The target is a LysR family transcriptional regulator from Pseudomonadota.

Target sequence: MIDFKALETLVWVATLRSFHRAAVKLNTTQPAVSQRIAQLETEIGARLLEREKRNVIPTEAGRHVLDYADRLLRLRAEMLH

Starting antibody Fv, numbered sequentially along each chain: VH: EVQLVESGGGLIQPGGSLRLSCVVSGFDFNDGLFSWIRQAPGKGLEWVSVIFTSYIIVYADSVKGRFTISRDSSQNTLYLQMNSLRAEDTAVYYCARFLGELDAWGQGTLVTVSS VL: DIQMTQSPSPLSASVGDRVTITCQASQDVYGFLNWYQQKPGKAPKLLIHDASSLQAGVPSRFSGSGSGTDFTFTISSLQPEDIATYYCQQSASLEFTFGGGTKVEIK

The two are predicted to dock like this:
Amino acid sequence: MIDFKALETLVWVATLRSFHRAAVKLNTTQPAVSQRIAQLETEIGARLLEREKRNVIPTEAGRHVLDYADRLLRLRAEMLH
Amino acid sequence: EVQLVESGGGLIQPGGSLRLSCVVSGFDFNDGLFSWIRQAPGKGLEWVSVIFTSYIIVYADSVKGRFTISRDSSQNTLYLQMNSLRAEDTAVYYCARFLGELDAWGQGTLVTVSS
Amino acid sequence: DIQMTQSPSPLSASVGDRVTITCQASQDVYGFLNWYQQKPGKAPKLLIHDASSLQAGVPSRFSGSGSGTDFTFTISSLQPEDIATYYCQQSASLEFTFGGGTKVEIK
């Protein structure tokens, strides 16, 4: 099941270009971040991130999911405000 | 080769508004995290704002409520709308790309806020 | 936000001297610290990323070290073309804070 925590994790990994930096931002561990991404990739059925040089970047599928994740998280924030 | 070109700087009176533009080429704009950094004459670098998606937007406290960062993917352009300008906003404004570090910078555009 | 304290500022040295600049973060930035060189009238140029990794094309006399909150930038033998202001910058958060800068001058 895709949840907001998994979507938020993908957004921060892609934004900070690092699993480690994302773990710091989310107050969790790098293995937990990796696990959330792997579970999301299983549910989507595609790889969402790849390594480009020394950075983590989204795949084509990852950019697609990120676009929807951005919209969903914004709507959630609006609902709660 | 990534290129960033700023424009829109100029002389403005306090309380006025300016819109800066940064045209990006040589990089997939939709993958980019972009930042504005400014430098007052004779002073150090000061981070201003960053944008990745419509969800990920952060501002320095000194500009919150007055400046708005935005992007137009169809034109590969980053914007900084600056309202209620003050003398302390006088600076060269740079746009830069973040890929774990700020590895590509424009040449800057000067904003002068003076009576 | 994460405050970056850079010292010394300014710095005066002779050609051939070893130059050392320090940068201290107000909280743990792990290894996410970058060093930039800025010459008058120019945009900053990235020299070192992730504390110690030298950018391609940057002379080997430049080096960086440190982790956590304490970082060091070194020019092993100062050259005339190294006259510039050097900035540290943390990228552990999206509030990309910079040190105050160190202007390096030749005596």

All structures and changes in binding described here come from computation, not measurement.

## Alanine at VH 32

Alanine in place of VH Gly32, in CDR-H1, is predicted to be tolerated. Both residues only graze target Arg17, so the added methyl group seems to fit without contributing. The starting design remains the incumbent, the best so far.

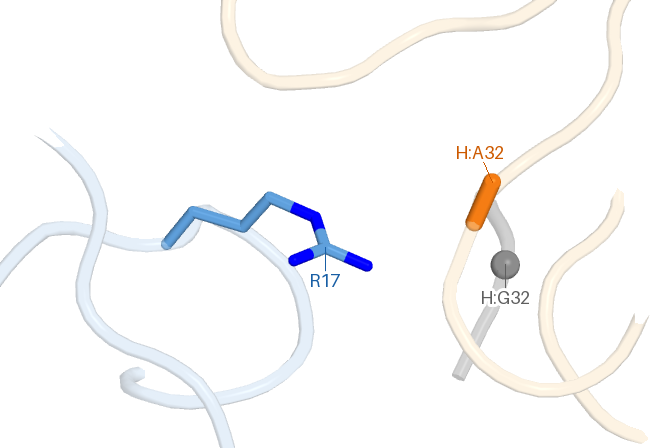
Alanine replacing VH Gly32 near target Arg17, with the old side chain gray, the new one orange and target residues blue. The close-ups each come from a single predicted structure, whose polar contacts are dashed; the description keeps to bonds found in a majority of the models.

## Glycine at VH 98

Glycine in place of VH Phe98, in CDR-H3, is expected to hurt. The phenylalanine only brushes target Thr15, Leu16, Arg17 and Arg21, yet the variant cannot be placed reliably on the target. The ring may support the loop's shape, whereas glycine would leave a gap and loosen the backbone.

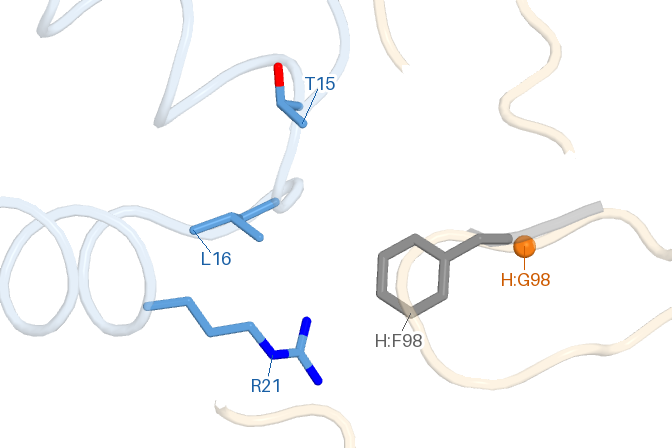
Glycine replacing VH Phe98, overlaid on the earlier pose, with target Thr15, Leu16 and Arg21.

## Proline at VH 53

With proline in place of VH Thr53, in CDR-H2, the variant comes out behind in the prediction. Threonine lies against target Asp70 and hydrogen-bonds to it; the variant has no dependable pose. Proline lacks the hydroxyl, but it also restricts the backbone and removes an amide hydrogen, which may distort the loop.

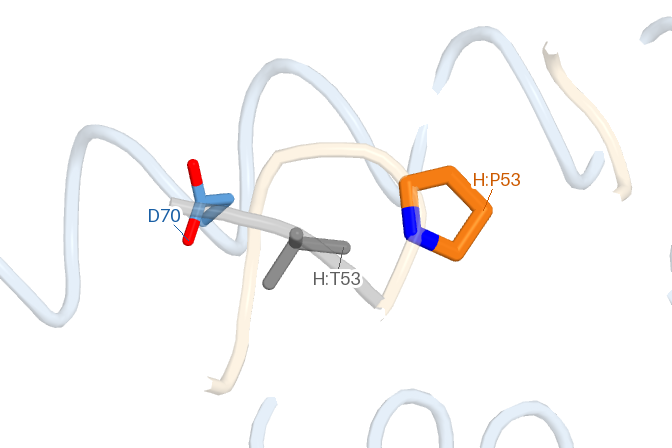
Proline replacing VH Thr53, overlaid on the earlier pose, with target Asp70.

## Threonine at VH 28

Threonine in place of VH Asp28, in CDR-H1, leaves predicted binding essentially unchanged. Neither residue makes lasting contact with the target, so the negative charge here appears dispensable. The incumbent stays.

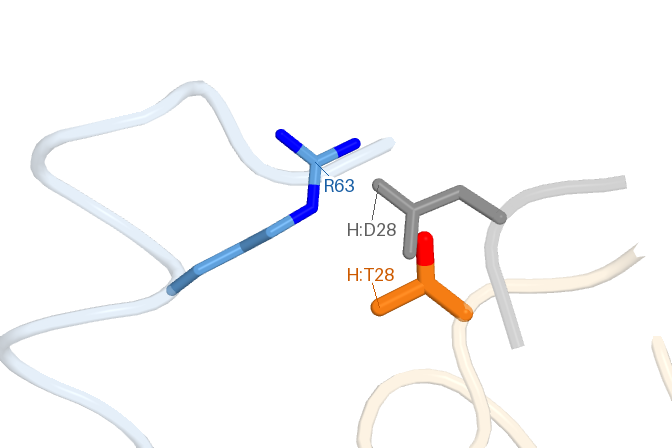
Threonine replacing VH Asp28, shown with target Arg63.

## Isoleucine at VH 52

Isoleucine in place of VH Phe52, in CDR-H2, is predicted to be damaging. The phenylalanine rests against Ala14 and Thr15 on a target helix, while the variant's placement is uncertain. Isoleucine is also hydrophobic, but its smaller, branched side chain probably cannot cover these residues as a flat ring does.

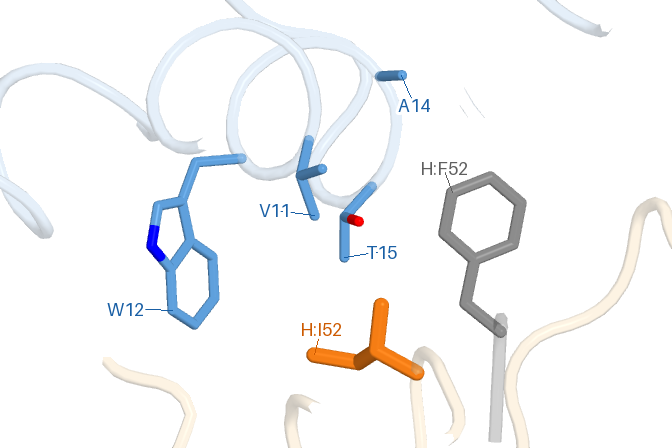
Isoleucine replacing VH Phe52, with target Val11, Trp12, Ala14 and Thr15.

## Leucine at VH 55

Leucine in place of VH Tyr55, in CDR-H2, makes the design less likely to bind, by the model. Tyrosine contacts target Leu73 and forms a backbone-mediated hydrogen bond with target Asp70. No reliable pose emerges with leucine. It could in principle keep a backbone bond, so the missing ring and hydroxyl are the likelier cause.

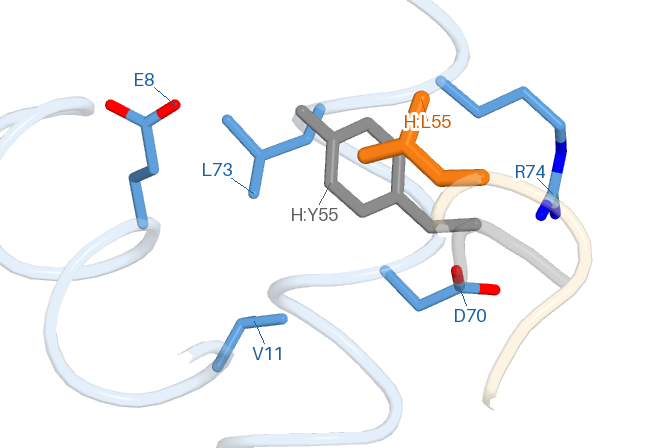
Leucine replacing VH Tyr55, with target Glu8, Val11, Asp70, Leu73 and Arg74.

## Leucine at VH 52

Leucine in place of VH Phe52 is expected to give a weaker binder. As with isoleucine, the ring's contacts with target Ala14 and Thr15 give way to an uncertain placement. Moving the branch point does not help, suggesting that hydrophobicity alone is insufficient here.

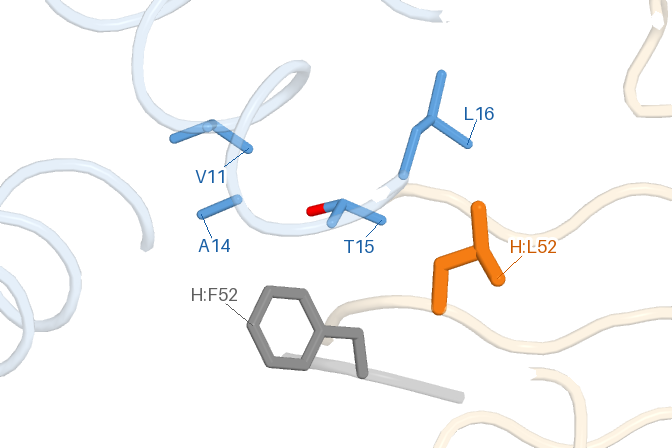
Leucine replacing VH Phe52, with target Val11, Ala14, Thr15 and Leu16.

## Serine at VH 31

Serine in place of VH Asp31, in CDR-H1, comes out about level in the prediction. The backbone hydrogen bond with target Arg17 survives, but the salt bridge to target Arg63 disappears, as does the contact between VH Tyr55 and target Leu73. Salt bridges exposed to water often contribute little, which may apply here. The substitution is not kept.

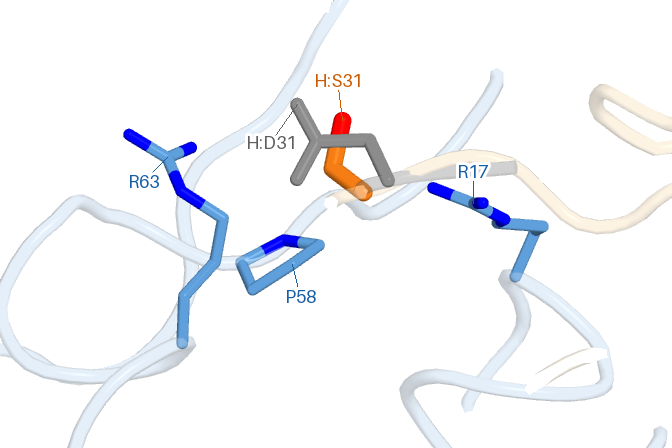
Serine replacing VH Asp31, with target Arg17, Pro58 and Arg63.

## Methionine at VL 32

Methionine in place of VL Phe32, in CDR-L1, is expected to hurt. The phenylalanine sits against target His20 and Arg21, and the variant finds no convincing pose. Histidine and arginine both have flat groups that pair well with aromatic rings, an arrangement that flexible methionine probably reproduces poorly.

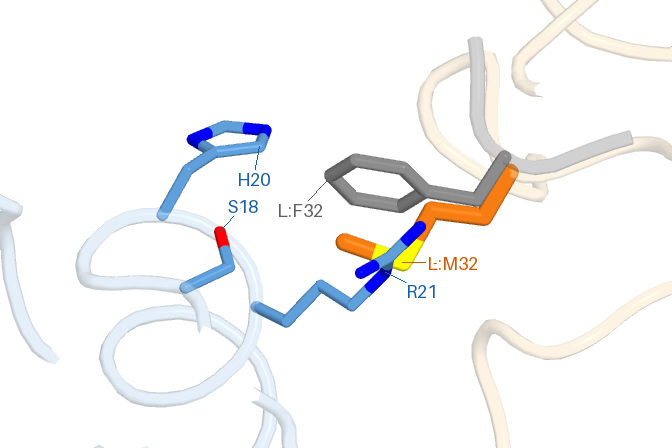
Methionine replacing VL Phe32, overlaid on the earlier pose, with target Ser18, His20 and Arg21.

## Glutamine at VL 30

The variant with glutamine in place of VL Tyr30, in CDR-L1, falls behind in the prediction. Tyrosine leans on target Val24; with glutamine, the complex cannot be modelled with confidence. A polar amide is presumably a poorer cover for valine's methyl groups than a broad ring.

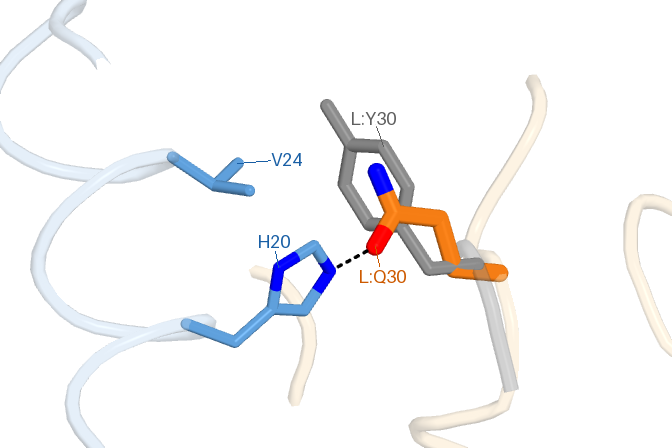
Glutamine replacing VL Tyr30, with target His20 and Val24.

## Valine at VL 92

Valine in place of VL Ala92, in CDR-L3, is expected to give a much stronger binder. Alanine makes no persistent contact, whereas valine reaches target Val24. Elsewhere, VH Tyr55 gains a contact with target Val11. The larger side chain plausibly buries more nonpolar surface around target Val24. This variant becomes the incumbent.

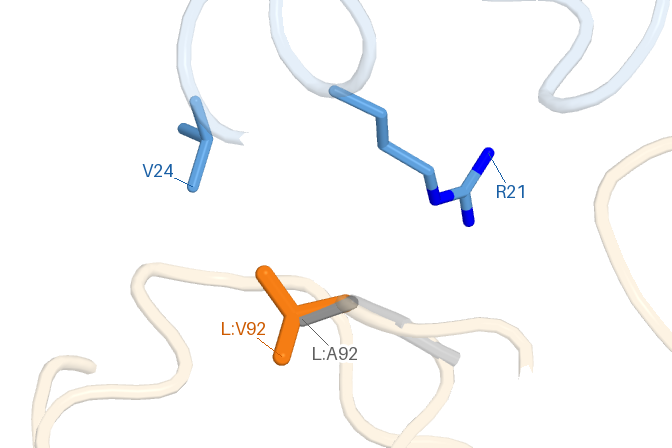
Valine replacing VL Ala92, with target Arg21 and Val24.

## Leucine at VH 56

Leucine in place of VH Ile56, in CDR-H2, is predicted to be severely damaging. In the incumbent, isoleucine nestles against target Val11 and Trp12, but the variant has no trustworthy pose. The two residues are isomers, so shape is the likely issue: isoleucine branches nearer the backbone, which may suit both this surface and the loop's conformation.

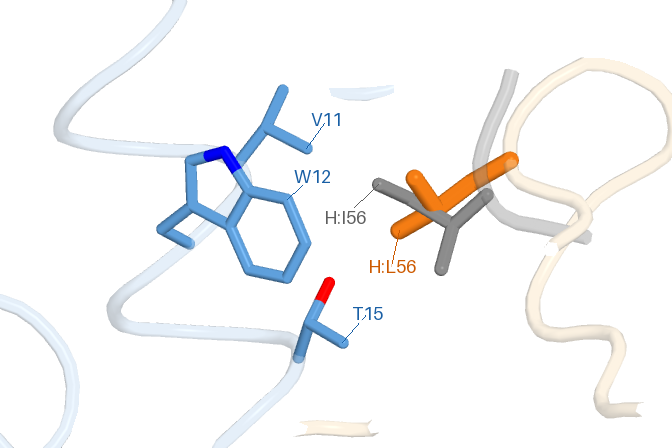
Leucine replacing VH Ile56, with target Val11, Trp12 and Thr15.

## Leucine at VH 53

With leucine in place of VH Thr53, the variant comes out far ahead in the prediction. Threonine's hydrogen bond to target Asp70 gives way to close packing against the same residue. Neighboring VH Ser54 gains a backbone hydrogen bond with target Asp70, while VH Tyr55 loses its contact with target Val11.

Leucine may fill the space better while VH Ser54 satisfies the carboxylate. The threonine hydroxyl is evidently dispensable, so proline's earlier setback more likely reflects its effect on the backbone. This variant, which retains VL Val92, becomes the incumbent.

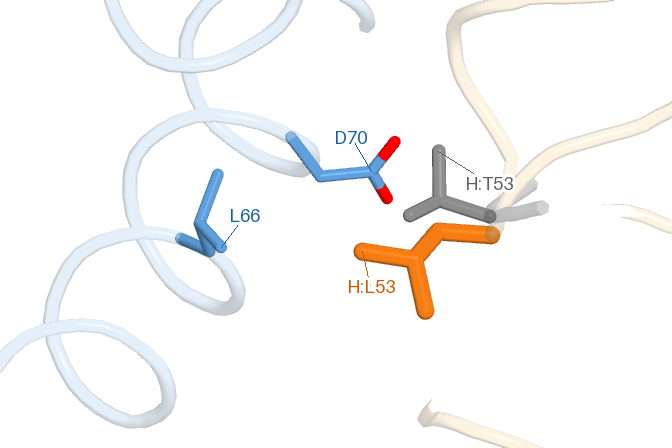
Leucine replacing VH Thr53, with target Leu66 and Asp70.

## Phenylalanine at VH 55

Phenylalanine in place of VH Tyr55 is expected to weaken binding. It preserves the contacts with target Asp70 and Leu73, including the backbone hydrogen bond to the former, but loses the hydrogen bond that the incumbent's tyrosine makes to target Glu8. A salt bridge gained between VH Glu101 and target Arg54 does not compensate. The hydroxyl, absent from both phenylalanine and leucine, therefore seems to matter.

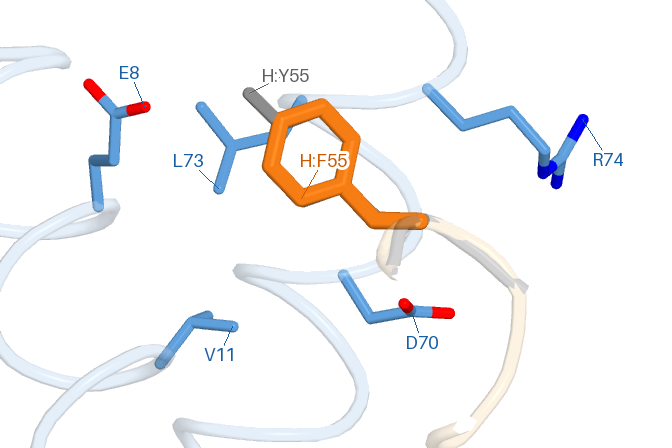
Phenylalanine replacing VH Tyr55, with target Glu8, Val11, Asp70, Leu73 and Arg74.

## Tyrosine at VH 52

Tyrosine in place of VH Phe52 is predicted to be tolerated, with no clear gain. Either ring lies against target Thr15, although VH Ile56 loses its own contact with that residue in the variant. Alongside the isoleucine and leucine results, this suggests that the position needs an aromatic ring and gains nothing from a hydroxyl. The incumbent stands.

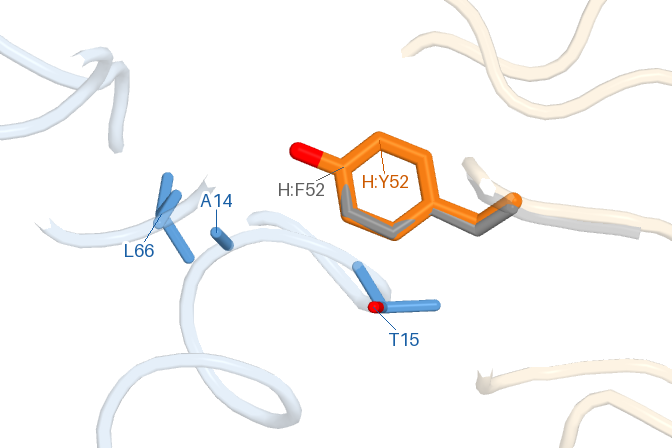
Tyrosine replacing VH Phe52, with target Ala14, Thr15 and Leu66.

## What the predictions favor

The best design carries valine in place of VL Ala92 and leucine in place of VH Thr53. It is expected to be a much stronger binder than the starting design, and its interface is modelled with confidence.

Final sequence: VH: EVQLVESGGGLIQPGGSLRLSCVVSGFDFNDGLFSWIRQAPGKGLEWVSVIFLSYIIVYADSVKGRFTISRDSSQNTLYLQMNSLRAEDTAVYYCARFLGELDAWGQGTLVTVSS VL: DIQMTQSPSPLSASVGDRVTITCQASQDVYGFLNWYQQKPGKAPKLLIHDASSLQAGVPSRFSGSGSGTDFTFTISSLQPEDIATYYCQQSVSLEFTFGGGTKVEIK

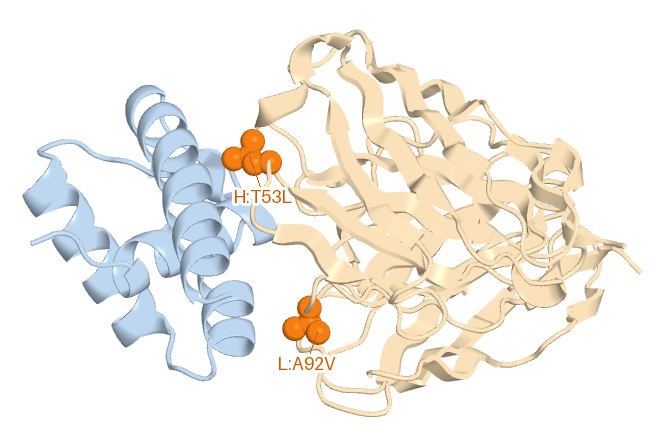
The final complex, with the target pale blue, the binder pale orange and the side chains that differ from the start as orange spheres.

Against the target helix bearing Val11, Trp12 and Thr15, the predictions favor an aromatic ring at VH 52 and isoleucine at VH 56, with VH Phe98 nearby on target Leu16. Around target Asp70, they favor leucine at VH 53, beside the hydrogen-bonding VH Ser54, and tyrosine at VH 55, whose hydroxyl can reach target Glu8.

Target His20, Arg21 and Val24 are best served by rings at VL 30 and VL 32 and valine at VL 92. Target Arg21 also forms a salt bridge with VL Asp50 and hydrogen bonds with VL Ser91 and VH Gly100, though these positions were not varied.

VH 28, 31 and 32 accept the modest substitutions tried. The changes to avoid, by the model, are replacing the interface rings with nonaromatic residues, putting proline at VH 53, removing the hydroxyl at VH 55, and treating leucine as equivalent to isoleucine at VH 56.